# Antibody Fv Swaps Against an Alphaproteobacterial RelE/ParE Toxin

The target is a type II toxin-antitoxin system RelE/ParE family toxin from Alphaproteobacteria.

Target sequence: MFRLRIAAAARADMDSIADFIRRDNPVRAESFIEEVARKIETIAERPMSFPLRTDLEGSFRSALHGSYLVIFGVRDEEVVIARVVHGARDIENLL

Starting design, an antibody Fv with VH and VL each numbered sequentially: VH: QVQLQQSRAELARPGASVKMSCKASGYTSTTQFLQWVKQRPGQALEWIGYIVILIGISKNNQKFKDKATLTADKSSSTAYMQLSSLTSDDSAVYYCARRRSRMSYWGQGTTLTVSS VL: DIVLTQSPAILSVTPGDSVSLSCRASQSVDFFIHWYQQRSHESPRLLITYRSILLSGIPSRFSGNGSGTDFTLNINSVETEDFGMYFCQQVGTLPLTFGGGTKLEIK

A model of the two together, with the target as the first chain:
Amino acid sequence: MFRLRIAAAARADMDSIADFIRRDNPVRAESFIEEVARKIETIAERPMSFPLRTDLEGSFRSALHGSYLVIFGVRDEEVVIARVVHGARDIENLL
Amino acid sequence: QVQLQQSRAELARPGASVKMSCKASGYTSTTQFLQWVKQRPGQALEWIGYIVILIGISKNNQKFKDKATLTADKSSSTAYMQLSSLTSDDSAVYYCARRRSRMSYWGQGTTLTVSS
Amino acid sequence: DIVLTQSPAILSVTPGDSVSLSCRASQSVDFFIHWYQQRSHESPRLLITYRSILLSGIPSRFSGNGSGTDFTLNINSVETEDFGMYFCQQVGTLPLTFGGGTKLEIK
């Protein structure tokens, strides 16, 4: 298993998404966080099974969770979760 | 089977700090919300905050923002709570607990006694 | 903060009685109430989530209802293992406050 690091921006992304959801649906806000955490666990176990984003500079990969993407990189046997964003957003400007 | 094993009872002096632990084991142990709850003798439960061990997402009750610091070590599947500037009001049993839609898991509690 | 007021503070009953425990919120919490049981010298146990969803392994004699500000935990035909403290918690708005508790004791 790779070492896992969650970038400050990714943590902030998840907090912001959950806070937005919580305004209308506290149950879903909690489940969203737990679901993304499980996705991140899967990413850390097998990061290379997720597609490279050839539309992004660097060696970033993405994993789909619902309408959201978890954007991460792999370096020196470490997985770094860089961002968690809605799938329709322009990801280039966030990295 | 999911279990939450909490650290031993603590005896501390006023003004000191203590750090107690909650080791989570079993399926999905690091990806679910782990909450901390205070219970003074003969009194109601009081929510301190929660943390998700794997990703470090946490929220504190504002009442405890200067009292309790929630951290986690994902490699050991352990959540920590540090209580600072202890007073007799901090004497209580502290529980870690997780919530799931189908099951509830609570640690056995850590008793903190602050004596002058 | 949302204040939850539980009543009665103490409820003395004989096994076999059916009882209702009240939890009133200072403002609407929709259906976002959890109910916990705490037997003497034990950790709390979650019984019901989101007003009415019974957790796995909890006997069907427990049920919950209510909405908005007024919530009820019902125990149909109290058994000897049911004596102890019962707490409600609102889980819609941070901080996730608890009620003061109702002690269910043998008469």
């Amino acid at each position: 298993m790779f070492r896992l690091r969650i970038a400050a921006a990714a943590r902030a992304d998840m907090d912001s998404i959950a806070d937005f959801i919580r305004r209308d649906n506290p149950v879903r806000a909690e489940s969203f966080i737990e679901e993304v955490a499980r996705k991140i666990e899967t990413i850390a176990e097998r990061p290379m099974s997720f597609p490279l984003r050839t539309d992004l500079e660097g060696s970033f990969r993405s994993a789909l969770h619902g309408s959201y993407l978890v954007i991460f990189g792999v370096r020196d046997e470490e997985v770094v979760i860089a961002r968690v964003v809605h799938g329709a957003r322009d990801i280039e400007n966030l990295l | 089977q999911v279990q939450l094993q909490q650290s031993r009872a603590e005896l501390a002096r006023p003004g000191a700090s203590v750090k107690m632990s909650c080791k989570a084991s079993g399926y999905t142990s690091t990806t679910q919300f782990l909450q901390w709850v205070k219970q003074r003798p003969g009194q109601a439960l009081e929510w301190i905050g929660y943390i998700v061990i794997l990703i470090g997402i946490s929220k504190n009750n504002q009442k405890f923002k200067d009292k309790a610091t929630l951290t986690a070590d994902k490699s050991s599947s352990t959540a920590y709570m540090q209580l600072s500037s202890l007073t007799s009001d901090d004497s209580a049993v502290y529980y870690c607990a997780r919530r799931r839609s189908r099951m509830s898991y609570w640690g056995q509690g850590t008793t903190l006694t602050v004596s002058s | 903060d949302i204040v939850l007021t539980q009543s009665p503070a103490i409820l003395s009953v004989t096994p076999g009685d059916s009882v209702s425990l009240s939890c009133r919120a200072s403002q609407s919490v929709d259906f976002f109430i959890h109910w916990y049981q705490q037997r003497s010298h034990e950790s709390p146990r979650l019984l019901i989530t989101y007003r009415s969803i019974l957790l796995s392994g909890i006997p069907s004699r427990f049920s919950g209802n209510g909405s908005g500000t007024d919530f009820t935990l019902n125990i149909n035909s109290v058994e000897t293992e049911d004596f102890g403290m019962y707490f409600c918690q609102q889980v819609g708005t941070l901080p996730l406050t608890f009620g003061g508790g109702t002690k269910l004791e043998i008469k």

Every structure and every binding outcome below comes from computation; none has been measured.

## VH L54I/I55W

Annotation for the binder: VH L54I/I55W is predicted to make it bind the target much worse. Both residues sit in CDR-H2. In the template, L54 lies against the target's L4 and E41, while I55 nestles among the target's I6, M14, A37 and I40 and its backbone hydrogen-bonds to R11. The model finds no reliable placement for the variant, so its new contacts can't be read. One inference is that tryptophan is too bulky for the space isoleucine fills, but the paired swap leaves the blame unassigned. The template stays as it is.

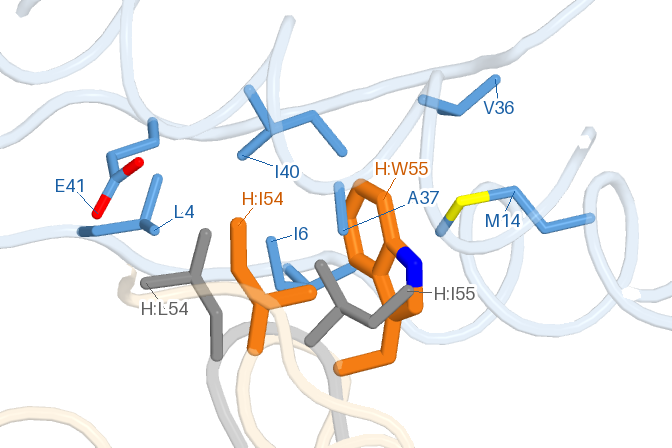
VH L54I/I55W laid onto the earlier design's pose, with the old side chains gray, the new ones orange and target residues including L4, M14, A37 and E41 blue. The close-ups each come from a single predicted structure, whose polar contacts are dashed; the text follows the consensus of the predictions, so the two can differ.

## VH T30L/VL F32W

The binder is changed by VH T30L/VL F32W. What follows for binding is a predicted enhancement. In CDR-H1, position 30 only grazes the target's E41, before and after. In CDR-L1, F32 rests on the target's P26 and V27, and W32 keeps both contacts. Tryptophan offers a larger aromatic surface to these nonpolar neighbors, which may help, though nothing here separates the two swaps. The gain comes despite a loss: the backbone hydrogen bond from VH I55 to the target's R11 disappears. Both swaps are carried forward, and this variant is the new template.

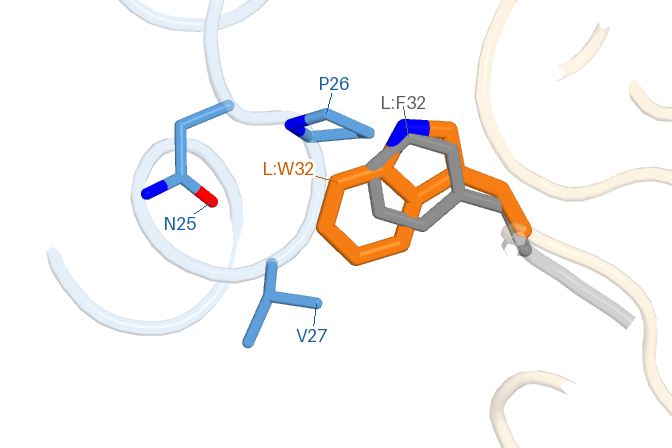
VL F32W beside the target's N25, P26 and V27.

## VH F33G/I55A

Mutant: VH F33G/I55A; predicted classification: strongly affinity-reducing. F33, in CDR-H1, covers the target's E30, I33 and E34, and its backbone hydrogen-bonds to E34. I55, in CDR-H2, still sits among I6, M14, A37 and I40. The variant has no trustworthy modelled placement, so there are no new contacts to compare. Glycine and alanine strip away most of the two nonpolar side chains, and the likely cost is lost hydrophobic contact. Which loss matters more is open. Neither swap is kept.

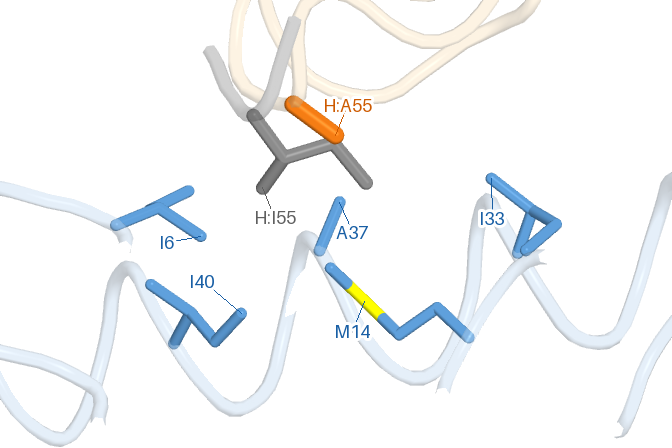
VH I55A near the target's I6, M14, I33, A37 and I40.

## VH G56T/VL Y50V

If you make VH G56T/VL Y50V in this binder, predicted binding to the target goes down. G56, in CDR-H2, just brushes the target's R11, and T56 does the same. The clearer change is in CDR-L2: Y50 lies against the target's V27, whereas V50 scarcely reaches it. Valine is smaller and has no ring, so it probably covers less of that surface. Elsewhere VL W32 picks up the target's N25, while VH K74, in the framework, lets go of L4. The template is unchanged.

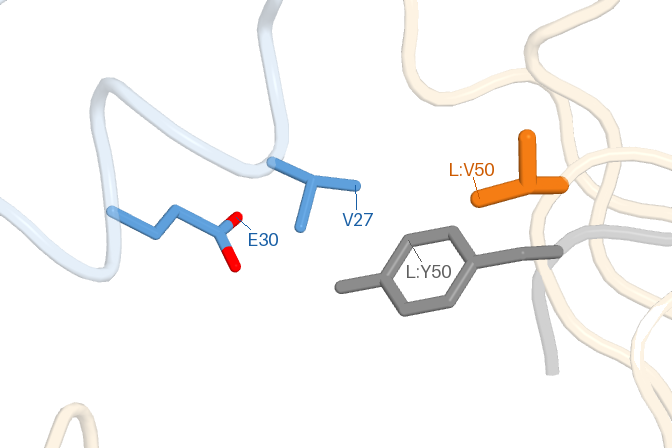
VL Y50V near the target's V27 and E30.

## VH F33D/VL Y50F

The interface with the target after VH F33D/VL Y50F is, by prediction, much less stable. In the template, VH F33 touches the target's E30, I33 and E34, and VL Y50 touches V27. The model can't place this variant dependably, so the fate of those contacts is unknown. The chemistry at VH 33 still suggests a reason: aspartate brings a negative charge toward two glutamates and gives up the aromatic ring. Y50F only removes a hydroxyl, but its own effect isn't isolated. The template carries on without either swap.

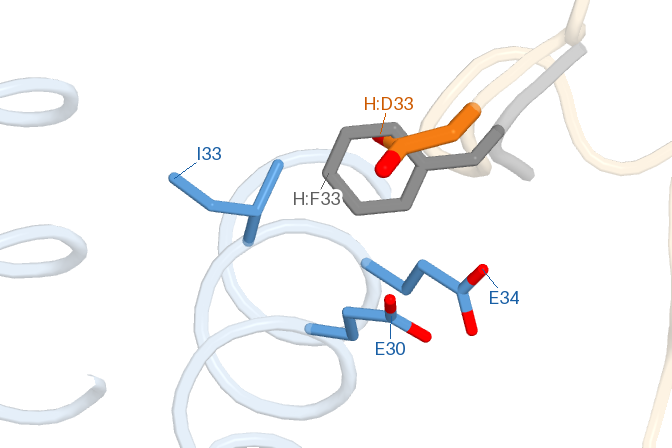
VH F33D laid onto the earlier design's pose, near the target's E30, I33 and E34.

## VH L30R/VL G92V

The VH L30R/VL G92V change is predicted to hurt binding badly. On paper it looks attractive. R30, in CDR-H1, forms a salt bridge with the target's E41, where L30 made only glancing contact. V92, in CDR-L3, settles against P26, where G92 merely skimmed R22 and P26. The one recorded loss is the contact between VH I55 and the target's I40. These contacts don't explain so large a drop, and the lesson is caution: a new salt bridge doesn't guarantee a better predicted binder. Neither swap is retained.

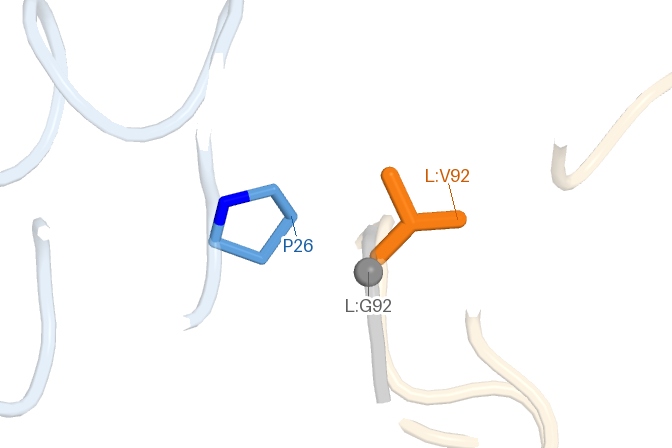
VL G92V beside the target's P26.

## VH G56T/K59R

Annotation for the binder: VH G56T/K59R is predicted to make it bind the target much worse. Both positions are in CDR-H2. T56 gains a backbone hydrogen bond to the target's R11. R59 keeps the salt bridge that K59 makes with D19 and adds contact with D15. Yet in CDR-H1, Q32 loses its contact with the target's E34, and F33 loses its backbone hydrogen bond to the same residue. The local gains and the distant losses don't add up to a clear cause. The template keeps G56 and K59.

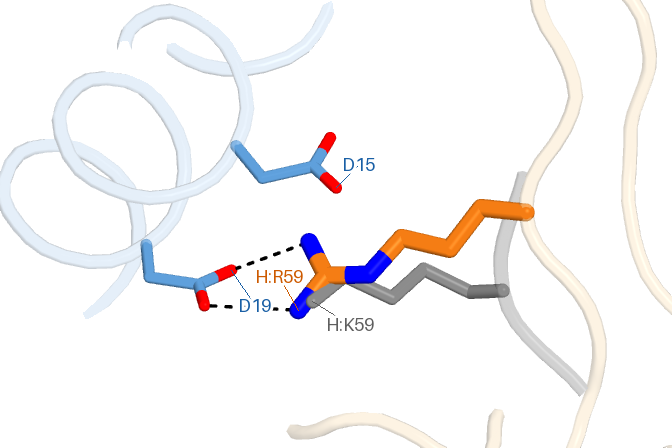
VH K59R near the target's D15 and D19.

## VH T31Y/VL G92W

The binder is changed by VH T31Y/VL G92W. What follows for binding is a large predicted impairment. T31, in CDR-H1, fits against the target's A37, R38 and E41; G92, in CDR-L3, passes close to R22 and P26. No dependable pose emerges for the variant. Both swaps put a large aromatic ring where a small residue sat, so crowding is a fair inference, though it can't be assigned to one chain or the other. The template remains in place.

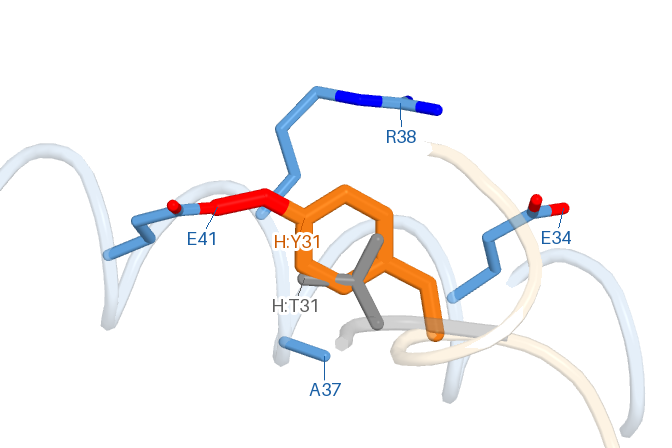
VH T31Y near the target's E34, A37, R38 and E41.

## VH F33R/VL Y50F

Mutant: VH F33R/VL Y50F; predicted classification: strongly affinity-reducing. R33 forms salt bridges with the target's E30 and E34 and keeps the backbone hydrogen bond to E34, but the contact with I33 is gone. VL F50 still lies against V27. Meanwhile VH Y50 loses its hydrogen bond to the target's R22, and VH R99, in CDR-H3, loses its salt bridge with E30. A plausible reading is that the new charge partly replaces existing interactions while sacrificing the aromatic contact. The template keeps F33 and VL Y50.

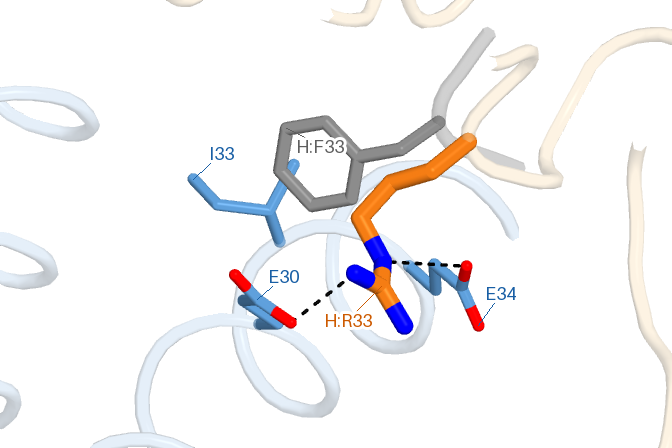
VH F33R near the target's E30, I33 and E34.

## VH I57L/VL L94T

If you make VH I57L/VL L94T in this binder, predicted binding to the target goes down. In CDR-H2, I57 touches the target's R11, M14 and D15; L57 keeps R11 and D15, trades M14 for I33, and so roughly breaks even. In CDR-L3, L94 rests on R22, but T94 makes no lasting contact. Threonine is smaller and more polar, which may be why. VH F33 also loses its backbone hydrogen bond to E34, and VH Y50 its hydrogen bond to R22. The swaps aren't adopted.

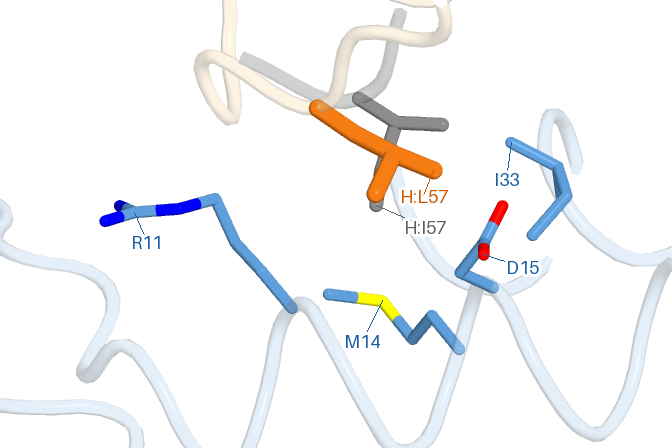
VH I57L near the target's R11, M14, D15 and I33.

## VH L54R/S58G

The interface with the target after VH L54R/S58G is, by prediction, much less stable. Both residues are in CDR-H2. L54 touches the target's L4 and E41, while S58 has no steady partner. The variant's pose is too uncertain to interpret. R54 could in principle attract E41, but a charged side chain suits L4 poorly. That can't be the whole story at this position, since the nonpolar L54I also appears in a variant predicted to do badly. The template stands.

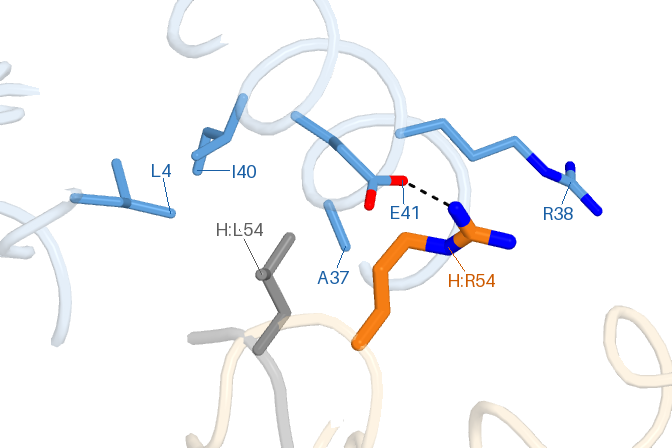
VH L54R near the target's L4, A37, R38, I40 and E41.

## VH L54V/VL L94I

The VH L54V/VL L94I change is predicted to hurt binding badly. The template's VH L54 touches the target's L4 and E41, and its VL L94 covers R22. Again the model offers no secure placement. Both swaps stay nonpolar, so polarity isn't the obvious problem. Valine and isoleucine branch closer to the backbone than leucine does, and that change of shape may matter at both sites. With the swaps paired, this is only a suggestion. Both leucines remain in the template.

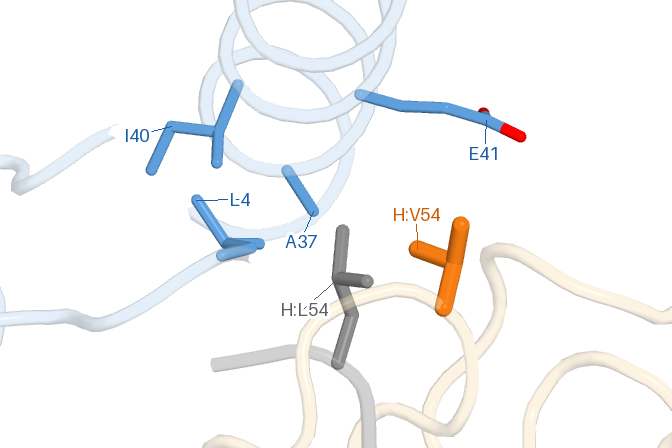
VH L54V near the target's L4, A37, I40 and E41.

## VH Y50P/I57W

Annotation for the binder: VH Y50P/I57W is predicted to make it bind the target no differently. In CDR-H2, P50 loses the hydrogen bond that Y50 makes to the target's R22 and finds no steady partner. W57 keeps M14 and D15, gives up R11 and reaches I33. The backbones of VH I55 and G56 both gain hydrogen bonds to R11. The broad aromatic surface at 57 may offset the loss at 50, but the pair can't prove it. With no predicted gain, the template isn't replaced.

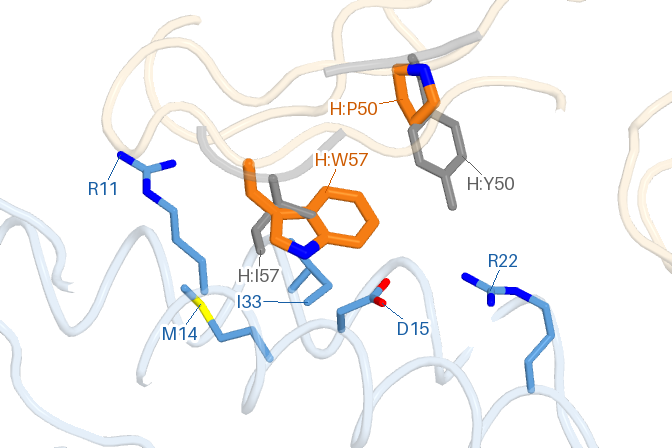
VH Y50P/I57W near the target's R11, M14, D15, R22 and I33.

## VH I57T/VL G92S

The binder is changed by VH I57T/VL G92S. What follows for binding is a large predicted impairment. T57 merely skims the target's R11, M14 and D15, all of which I57 touches firmly. In CDR-L3, S92 keeps the same faint contact with R22 and P26 that G92 has. The visible loss is therefore at VH 57, where threonine is smaller and more polar than isoleucine. That makes it the likelier culprit, not a proven one. The template retains I57 and G92.

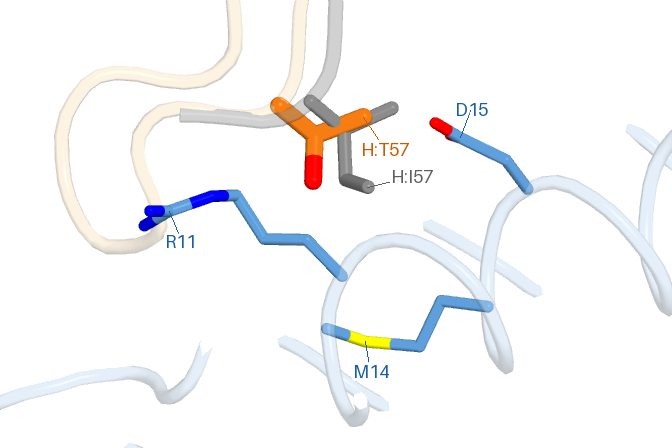
VH I57T near the target's R11, M14 and D15.

## VH K59R/VL L94I

Mutant: VH K59R/VL L94I; predicted classification: strongly affinity-reducing. R59 forms salt bridges with the target's D15 and D19 but also lies near the like-charged R22. VL I94 still covers R22. In VH, T31 gains E34 but loses A37, I55 gains L4, and K74 gains a salt bridge with E41. Against this, Q32 loses E34, and F33 loses its backbone hydrogen bond to E34. Such a mixed ledger doesn't account for the size of the drop. The template is untouched.

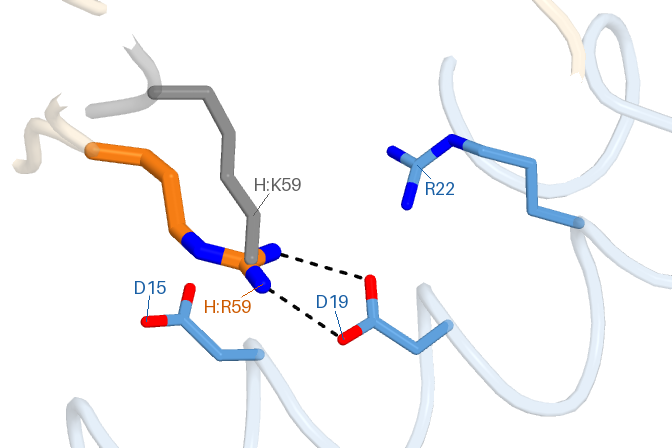
VH K59R near the target's D15, D19 and R22.

## VH Q32R/I57Y

If you make VH Q32R/I57Y in this binder, predicted binding to the target goes up. In CDR-H1, Q32 already touches the target's E34; R32 keeps that contact and adds a salt bridge, though it also sits near the like-charged R38. In CDR-H2, Y57 touches M14, D15 and I33 and hydrogen-bonds to D15. Tyrosine plausibly suits this mixed patch because it joins an aromatic ring to a polar group. VH Y50 also gains contact with E30, and the I55 backbone regains its hydrogen bond to R11. Credit is shared, and both swaps enter the new template.

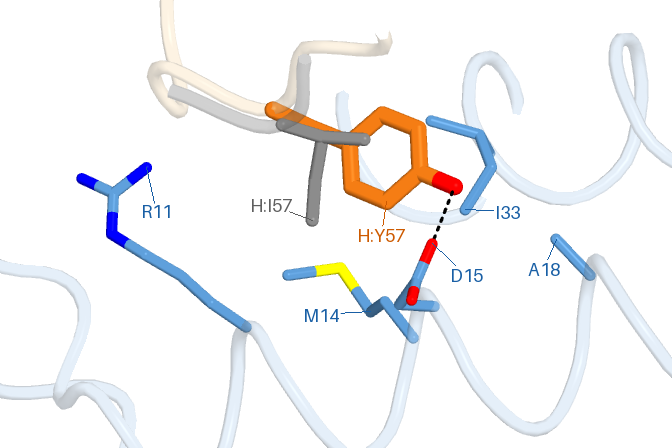
VH I57Y near the target's R11, M14, D15, A18 and I33.

## VH R100D/VL G92R

The interface with the target after VH R100D/VL G92R is, by prediction, about as stable as before. In CDR-H3, R100 makes a salt bridge with the target's E34, while D100 has no steady partner. In CDR-L3, R92 lies against P26 and its backbone hydrogen-bonds to R22, as does the backbone of neighboring V91. VH K59 loses its salt bridge with D19. Gains on the light chain may balance losses on the heavy chain, but the individual effects stay hidden. The template is kept.

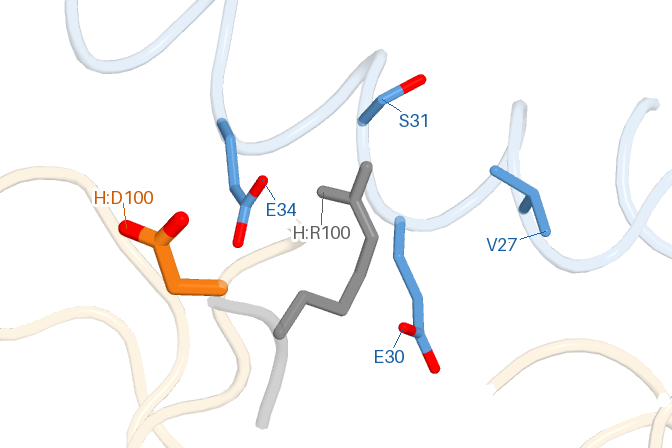
VH R100D near the target's V27, E30, S31 and E34.

## VL W32L/G92D

The VL W32L/G92D change is predicted to hurt binding badly. L32 keeps the target's P26 but loses V27, which fits a smaller side chain without an aromatic ring. D92 only skims R22, forming no salt bridge despite the opposite charge. Other contacts fade too: VH R32 no longer lies against E34, VH Y50 loses its hydrogen bond to R22, and VL L94 comes away from R22. The two swaps can't be judged separately. The template keeps W32 and G92.

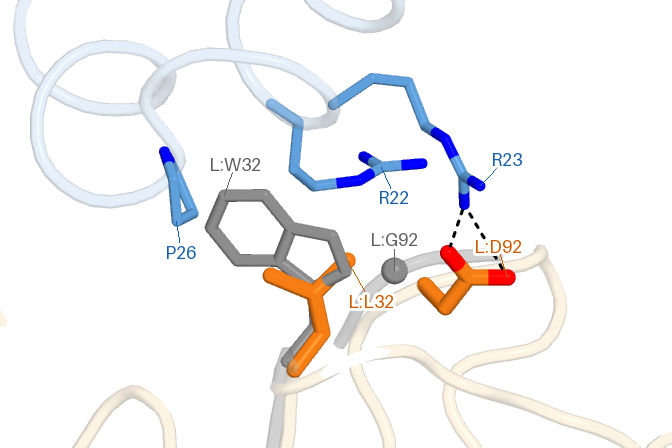
VL W32L/G92D with the old binder laid onto the new pose, near the target's R22, R23 and P26.

## The best design

The overall best is the variant carrying VH T30L, Q32R and I57Y with VL F32W. It is predicted to bind far better than the starting design.

Final design: VH: QVQLQQSRAELARPGASVKMSCKASGYTSLTRFLQWVKQRPGQALEWIGYIVILIGYSKNNQKFKDKATLTADKSSSTAYMQLSSLTSDDSAVYYCARRRSRMSYWGQGTTLTVSS VL: DIVLTQSPAILSVTPGDSVSLSCRASQSVDFWIHWYQQRSHESPRLLITYRSILLSGIPSRFSGNGSGTDFTLNINSVETEDFGMYFCQQVGTLPLTFGGGTKLEIK

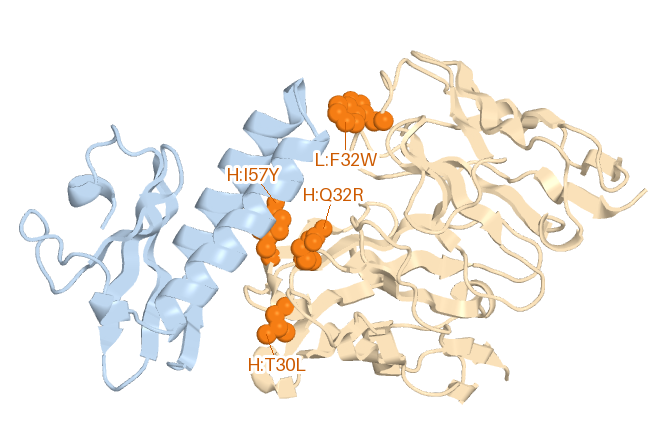
The whole final complex, with the target pale blue, the binder pale orange and the side chains that differ from the start as orange spheres.

## What this target wants from a binder

The predictions favor a nonpolar core in the heavy chain. VH I55 fills a pocket formed by the target's I6, M14, A37 and I40, and both the larger tryptophan and the smaller alanine appear in variants predicted to do much worse. VH L54 seems equally hard to replace: isoleucine, valine and arginine all come with large predicted losses. VH F33 wants to stay aromatic beside I33, as glycine, aspartate and arginine all accompany poor predictions. Every one of these tests is paired with another swap, so the pattern is suggestive, not proven.

Around that core, the target's acidic residues favor positive or hydrogen-bonding partners. VH R32 and R100 pair with E34, R99 with E30, and K59 with D15 and D19. Charge isn't enough, though: K59R appears twice with large predicted losses, and adding R30 or R33 doesn't rescue its variant. Losing R100 comes out neutral, but only alongside VL G92R.

VH 57 favors a large aromatic side chain that can also hydrogen-bond. Tyrosine appears in an improved variant, tryptophan in a neutral one, and leucine and threonine in worse ones.

On the light chain, the predictions favor a broad aromatic at 32 against P26 and V27, tyrosine at 50 against V27, and leucine at 94 against R22. The case for tyrosine over phenylalanine at 50 is weak, because Y50F is tried only beside disruptive swaps at VH F33. At VL 92, glycine is the safer choice: valine, tryptophan, serine and aspartate all sit in much worse variants, and arginine in a neutral one.

What to avoid, then, is resizing the core, placing negative charge near E30 and E34, and crowding VH T31 with a large ring. Above all, don't trust a single new contact: several variants gain one and are still predicted to bind worse.